# A helical minibinder against a Ferrovibrio redox disulfide domain protein

The surface that this binder covers combines a hydrophobic helical face, bordered by charged side chains, with a loop carrying a proline. It belongs to the hybrid cluster protein-associated redox disulfide domain protein of Ferrovibrio sp.

Target sequence: MTIGLDDIVDDVLRRQPATFRTFLDYKMRCIGCPIARFHTIGEACRAHHVEPTAFLAALRAVEADQASD

Starting binder, 92 residues: SDNMRMMLDKARELGLTAEQFRELAVEAERIARMRFEQFLADERKKAGESAAMAKLEAELRALYDEIMAEWRKFFREVIAELAKDDAKRPHS

In silico complex, binder last:
Amino acid sequence: MTIGLDDIVDDVLRRQPATFRTFLDYKMRCIGCPIARFHTIGEACRAHHVEPTAFLAALRAVEADQASD
Amino acid sequence: SDNMRMMLDKARELGLTAEQFRELAVEAERIARMRFEQFLADERKKAGESAAMAKLEAELRALYDEIMAEWRKFFREVIAELAKDDAKRPHS
Repeated sequence: MTIGLDDIVDDVLRRQPATFRTFLDYKMRCIGCPIARFHTIGEACRAHHVEPTAFLAALRAVEADQASD
Repeated sequence: SDNMRMMLDKARELGLTAEQFRELAVEAERIARMRFEQFLADERKKAGESAAMAKLEAELRALYDEIMAEWRKFFREVIAELAKDDAKRPHS
């Protein structure tokens, strides 16, 4: 499944642990957010003023790198 | 700040008391630490242990610590606001 703006932050981190690096690189505080289970990727980008297209591309690159391809 | 307001608005929407939010914050920090350590362990398995990897780990730990220190400040602010909400309610 491709990571999208409607995916929940907590689910992405749980499903693909390697994406933790991407969240750190963009200083996304949602890694420690008490309500991360209720926030989407899009909401997190808005709150942190992060360009969602660039962030998604970075997450998807990590996901692709983890695949056996 | 925008991050504090976002968290406060969501906590109010969910009906959280100051104590409930504090408990969630403690658990969230524990989970974040567990995920961070697992990520580093996985990276060591893939890349091997080297001076370059040790340097990267040190850099990531510093960034993680910076983020969590900022986050603790936001926790305190949100908890303080929710405590005011709790005190303004009629008796339970």

Binder helix 1 lies along target Ile35, Phe38 and His39. Helix 2 runs from target Pro34 to Phe20, and helix 3 covers target Leu24, Lys27, Arg29 and Ile31. All structures and effects described here come from computation, not from experiment. Each variant is compared with the parent sequence, the best design up to that point.

## F39L and F75N

Binder Phe39 touches target Ala18, Phe20 and Arg21, while binder Phe75 meets target Pro34. With both replaced, the modelled interaction gets stronger, and the variant becomes the parent sequence. Leu39 gives up only Ala18, Asn75 stays against Pro34, and binder Glu43 gains a salt bridge to target Arg21. The smaller leucine may make room for that pairing, though neither substitution can be credited alone.

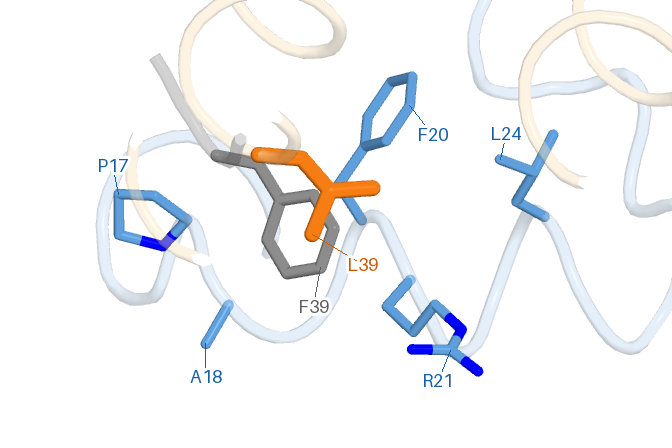
F39L beside target Phe20 and Arg21, with the old side chain gray, the new one orange and target residues blue. Only one of the repeated predictions is pictured each time, with dashes for its possible hydrogen bonds; the discussion ignores those that don't recur across predictions.

## F74D

Binder Phe74 only grazes target Arg29. Aspartate leaves the modelled interaction about the same and is not kept. It forms a salt bridge with Arg29, perhaps offset by the loss of another between binder Glu66 and target Lys27.

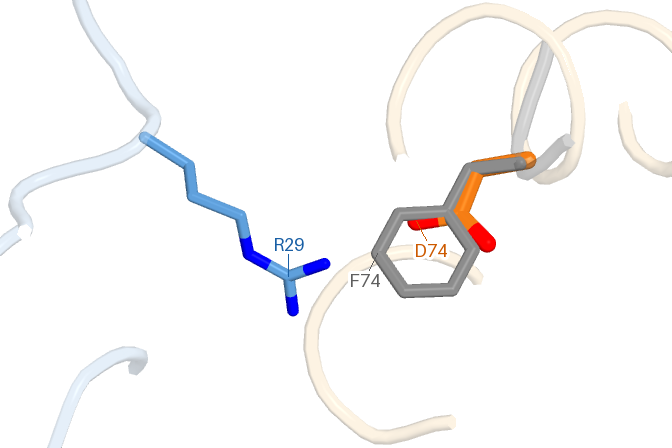
F74D beside target Arg29.

## L24K and F74Q

Binder Leu24 rests on target Pro34, and binder Phe74 brushes target Arg29. Together the substitutions are expected to help, and both are carried forward. Lys24 still meets Pro34, while Gln74 has no lasting contact. Polar side chains may suit these peripheral sites, but the contacts do not explain the gain.

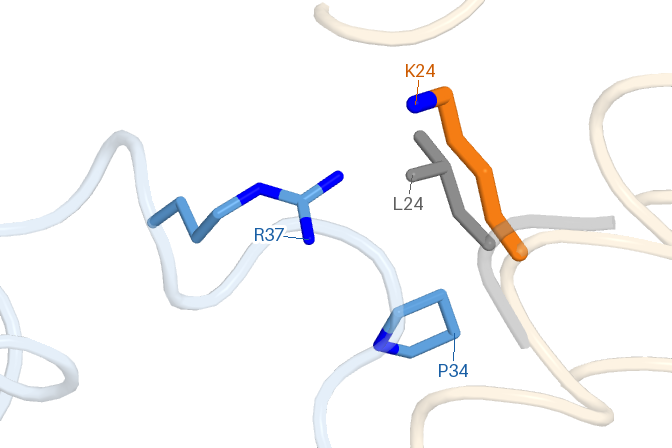
L24K with target Pro34 and Arg37.

## L39W and N75Y

Binder Leu39 lies against target Phe20 and Arg21; binder Asn75 now only skims target Pro34. The modelled interaction gets much weaker. Trp39 adds target Ala18, Tyr75 finds no steady partner, and binder Glu43 loses its bridge to Arg21, possibly through crowding by the indole.

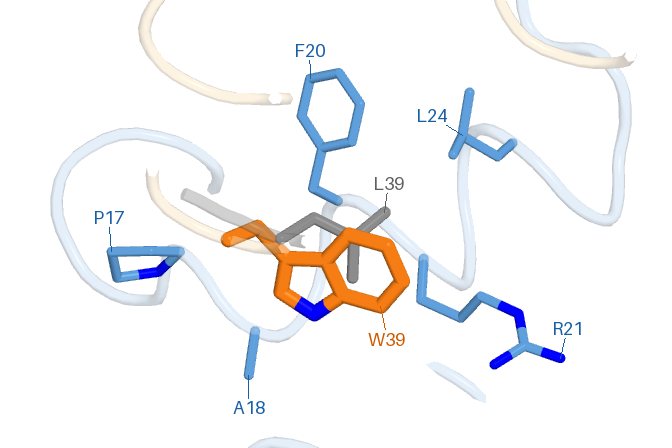
L39W near target Ala18, Phe20 and Arg21.

## L14F and R35W

Binder Leu14 touches target Phe38. Binder Arg35 forms a salt bridge with target Asp10 and lies across target Leu13 and Phe20. This pair is expected to hurt badly. Both new rings keep the nonpolar contacts, making the lost salt bridge the likeliest cause.

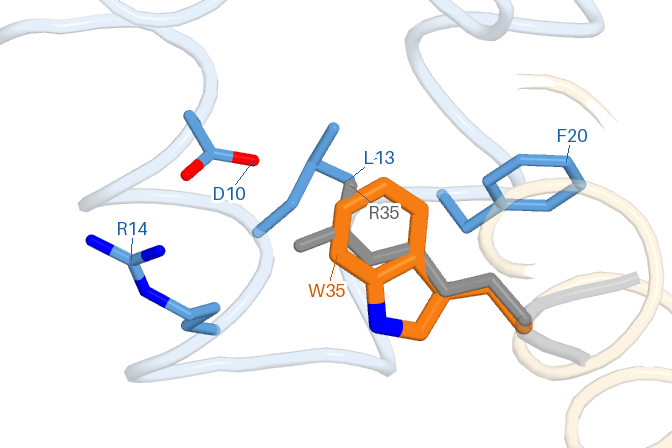
R35W with target Asp10, Leu13 and Phe20.

## A25F and W71K

Binder Ala25 meets target Pro34. Binder Trp71 covers target Arg29, Gly32, Cys33 and Pro34, and hydrogen-bonds to the Arg29 backbone. The variant has a weaker modelled interaction. Phe25 keeps Pro34, whereas Lys71 loses it and the hydrogen bond. Either a positive charge beside Arg29 or added bulk at position 25 could be responsible.

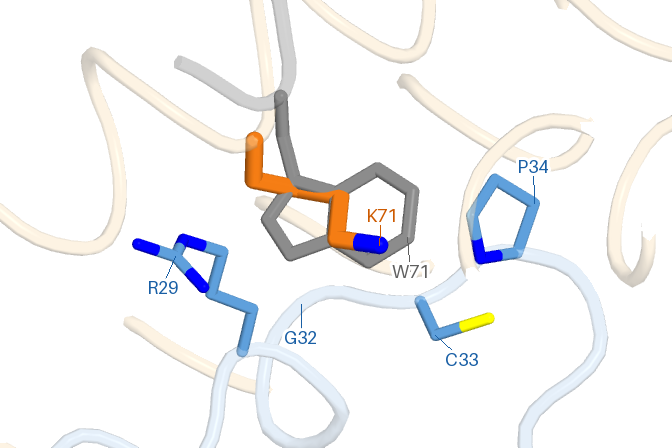
W71K against target Arg29, Gly32, Cys33 and Pro34.

## R35H

Binder Arg35, the partner of target Asp10, changes alone here, and the modelled interaction gets weaker. His35 touches target Leu13, Pro17 and Phe20 but makes no salt bridge, probably because it is shorter and mostly uncharged.

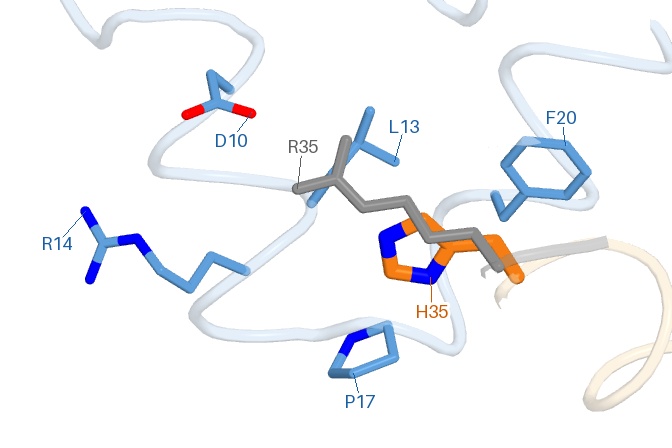
R35H among target Asp10, Leu13, Pro17 and Phe20.

## L39A and E70T

Binder Leu39 contacts target Phe20 and Arg21, and binder Glu70 pairs with target Arg29. Predicted binding is essentially unchanged, so the parent sequence stays. Ala39 scarcely reaches Phe20, and Thr70 touches Arg29 without a salt bridge. Neither original side chain appears essential.

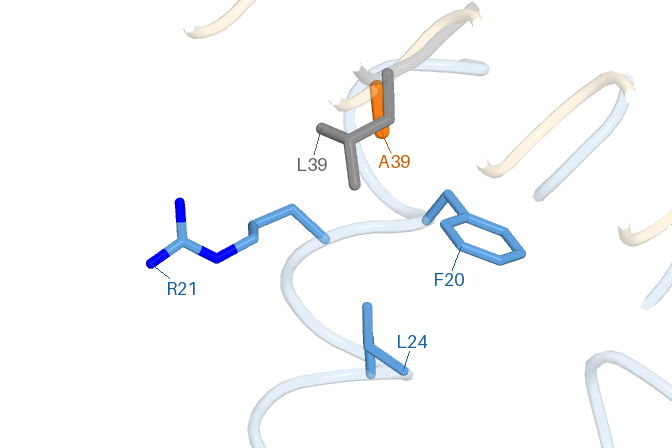
L39A beside target Phe20 and Arg21.

## F21M and I67Y

Binder Phe21 sits on target Pro34, and binder Ile67 on target Arg29 and Ile31. A much weaker modelled interaction follows. Met21 adds target Ile35, while Tyr67 moves to target Leu24, Lys27 and Met28, hydrogen-bonding to the Met28 backbone. Binder Phe36 and Leu60 both lose target Leu24, suggesting that the ring displaces its neighbours.

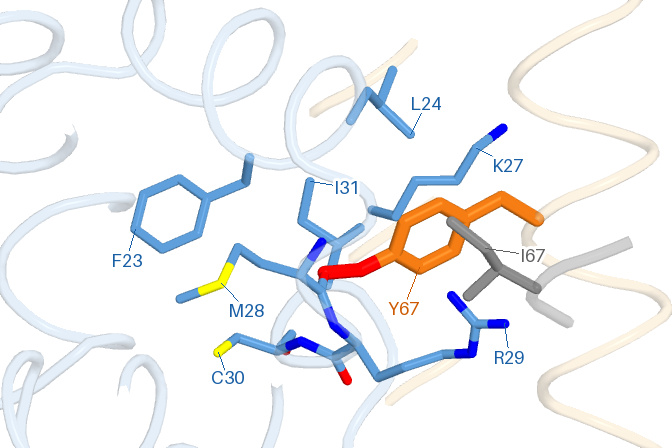
I67Y with target Leu24, Lys27, Met28, Arg29 and Ile31.

## R35I

Isoleucine replaces binder Arg35, which spans target Asp10, Leu13 and Phe20. The substitution is expected to hurt greatly. Ile35 touches target Leu13, Arg14, Pro17 and Ile31, the binder shifts position, and the bridges to target Asp10 and Arg21 disappear. Arginine may therefore help hold helix 2 in register.

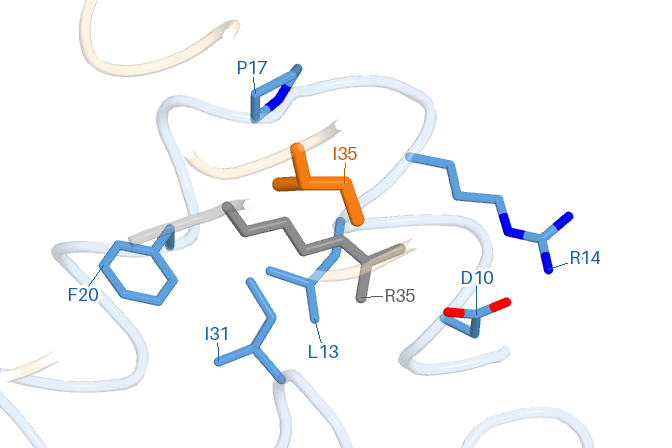
R35I amid target Asp10, Leu13, Arg14, Pro17 and Ile31.

## A28W and L56I

Binder Ala28 lightly touches target Gly32, Cys33 and Pro34, and binder Leu56 just reaches target Arg21. The modelled interaction becomes far weaker. Ile56 remains marginal, but Trp28 spreads from target Asp10 to Arg37 and hydrogen-bonds to the Pro34 backbone. Binder Ala25, Leu60 and Met68 lose contacts, as though the indole wedges the surfaces apart.

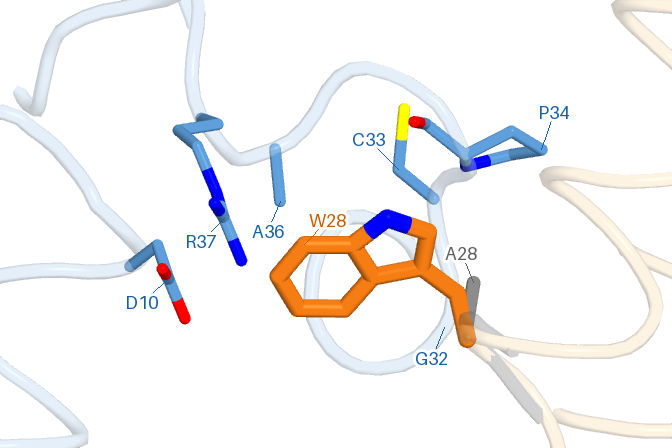
A28W near target Asp10, Pro34 and Arg37.

## A32Y

Binder Ala32 makes faint contact with target Phe20 and Ile31. Tyrosine here is expected to hurt. It engages both, along with target Leu13 and Gly32, but binder Arg35 loses Leu13. The ring probably competes for space that the arginine uses.

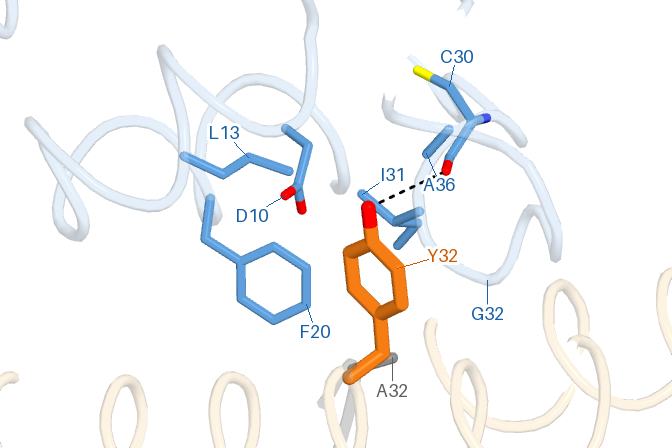
A32Y with target Leu13, Phe20, Ile31 and Gly32.

## R35N and M68L

Binder Arg35 pairs with target Asp10, and binder Met68 lies on target Ile31. Replacing both makes the modelled interaction much weaker. Asn35 retains only target Phe20, and Leu68 has no steady contact. The missing salt bridge is again a likely cause, although M68L may contribute.

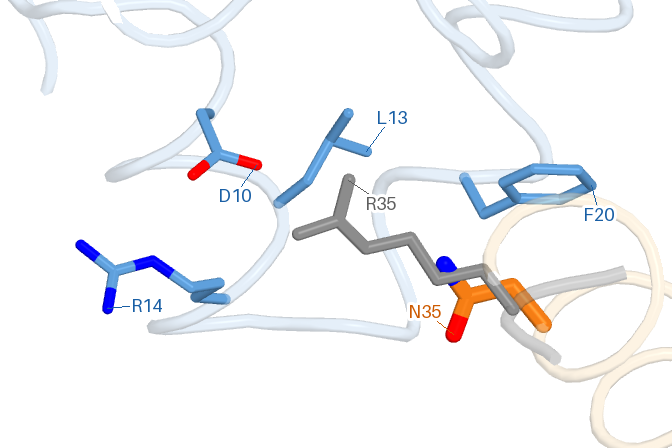
R35N beside target Asp10, Leu13 and Phe20.

## L39M and I67P

Binder Leu39 meets target Phe20 and Arg21; binder Ile67 meets target Arg29 and Ile31. The modelled interaction holds roughly level, and neither substitution is kept. Met39 adds target Leu24, while Pro67 retains only Arg29. Proline usually strains a helix, so opposing effects may be cancelling.

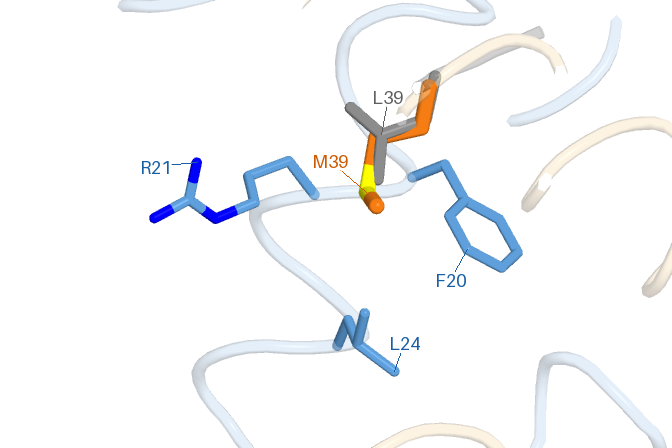
L39M with target Phe20, Arg21 and Leu24.

## Y64F

Binder Tyr64 rests against target Phe20. Removing its hydroxyl is expected to make little difference, and the parent sequence stands. Phe64 also reaches target Leu24 and Ile31, while binder Met68 loses Ile31. The hydroxyl seems dispensable.

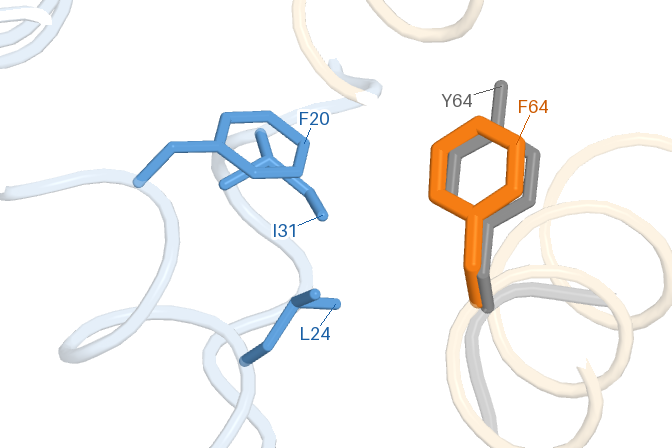
Y64F against target Phe20, Leu24 and Ile31.

## R22L and N75S

Binder Arg22 has no persistent target contact, and binder Asn75 only brushes target Pro34. The modelled interaction gets weaker. Leu22 and Ser75 are just as uninvolved, so the contacts offer no explanation.

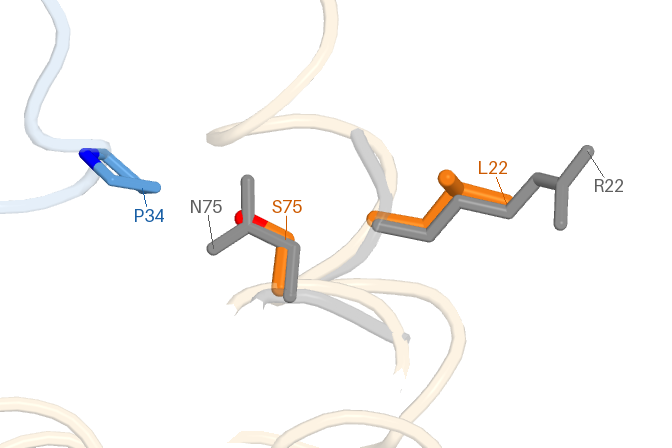
N75S and R22L with target Pro34.

## L39R and E70S

Binder Leu39 adjoins target Phe20 and Arg21, and binder Glu70 bridges to target Arg29. These substitutions are expected to hurt severely. Arg39 trades Phe20 for target Ala18 and stays beside Arg21, while Ser70 hydrogen-bonds to Arg29. Since the E70T variant tolerates losing the same bridge, repulsion between the two adjacent arginines is the likelier cause.

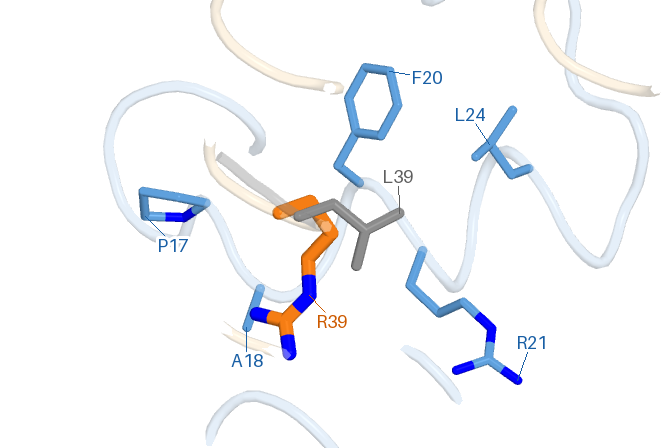
L39R near target Ala18, Phe20 and Arg21.

## W71L

Binder Trp71 lies over target Arg29, Gly32, Cys33 and Pro34, with a hydrogen bond to the Arg29 backbone. With leucine the modelled interaction gets stronger, and the substitution is kept. Leu71 touches only Arg29 and Gly32, but binder Asp2 and Asn3 gain contacts with target Ala47, His48 and His49. A compact, uncharged side chain may let the binder settle more easily over the loop.

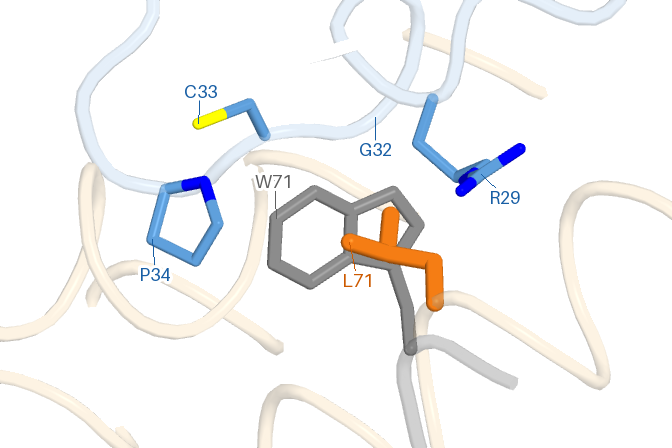
W71L beside target Arg29, Gly32, Cys33 and Pro34.

## What the target wants from a binder

The best design carries L24K, F39L, W71L, F74Q and F75N. Its modelled interaction is much stronger than that of the start, and its interface is predicted with confidence.

Final sequence: SDNMRMMLDKARELGLTAEQFREKAVEAERIARMRFEQLLADERKKAGESAAMAKLEAELRALYDEIMAELRKQNREVIAELAKDDAKRPHS

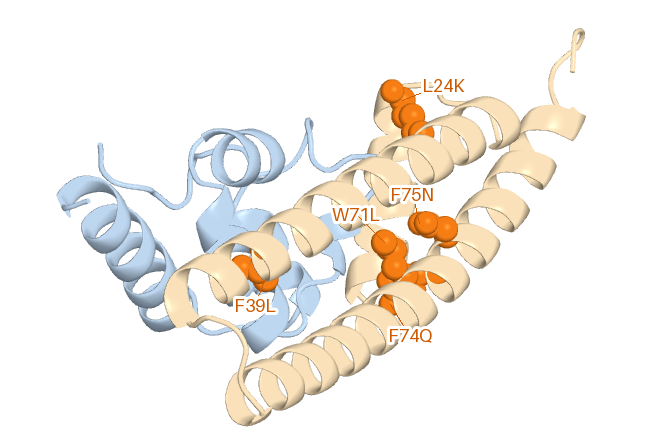
The final complex, with the target pale blue, the binder pale orange and side chains that differ from the start as orange spheres.

The predictions most clearly favor arginine at binder position 35, where it pairs with target Asp10 and lies across target Leu13 and Phe20. Every variant replacing it fares worse. Binder Phe36, Leu60, Leu63, Tyr64 and Ile67 supply hydrophobic cover around target Phe20, Leu24 and Ile31, while binder Phe21, Lys24 and Ala25 surround target Pro34, although not all of these positions are tested.

Elsewhere on the binder, the predictions favor leucine at 71, small residues at 28 and 32, and a nonaromatic, nonpolar side chain at 39, and they accept polar residues at 74 and 75. They disfavor large rings at 28, 32, 39 and 67, and positive charge at 39 or 71, next to target arginines. Much of this advice rests on paired substitutions and is tentative. Across the series, a side chain that leaves its neighbours' contacts intact tends to serve better than a bulky one that reaches more of the target itself.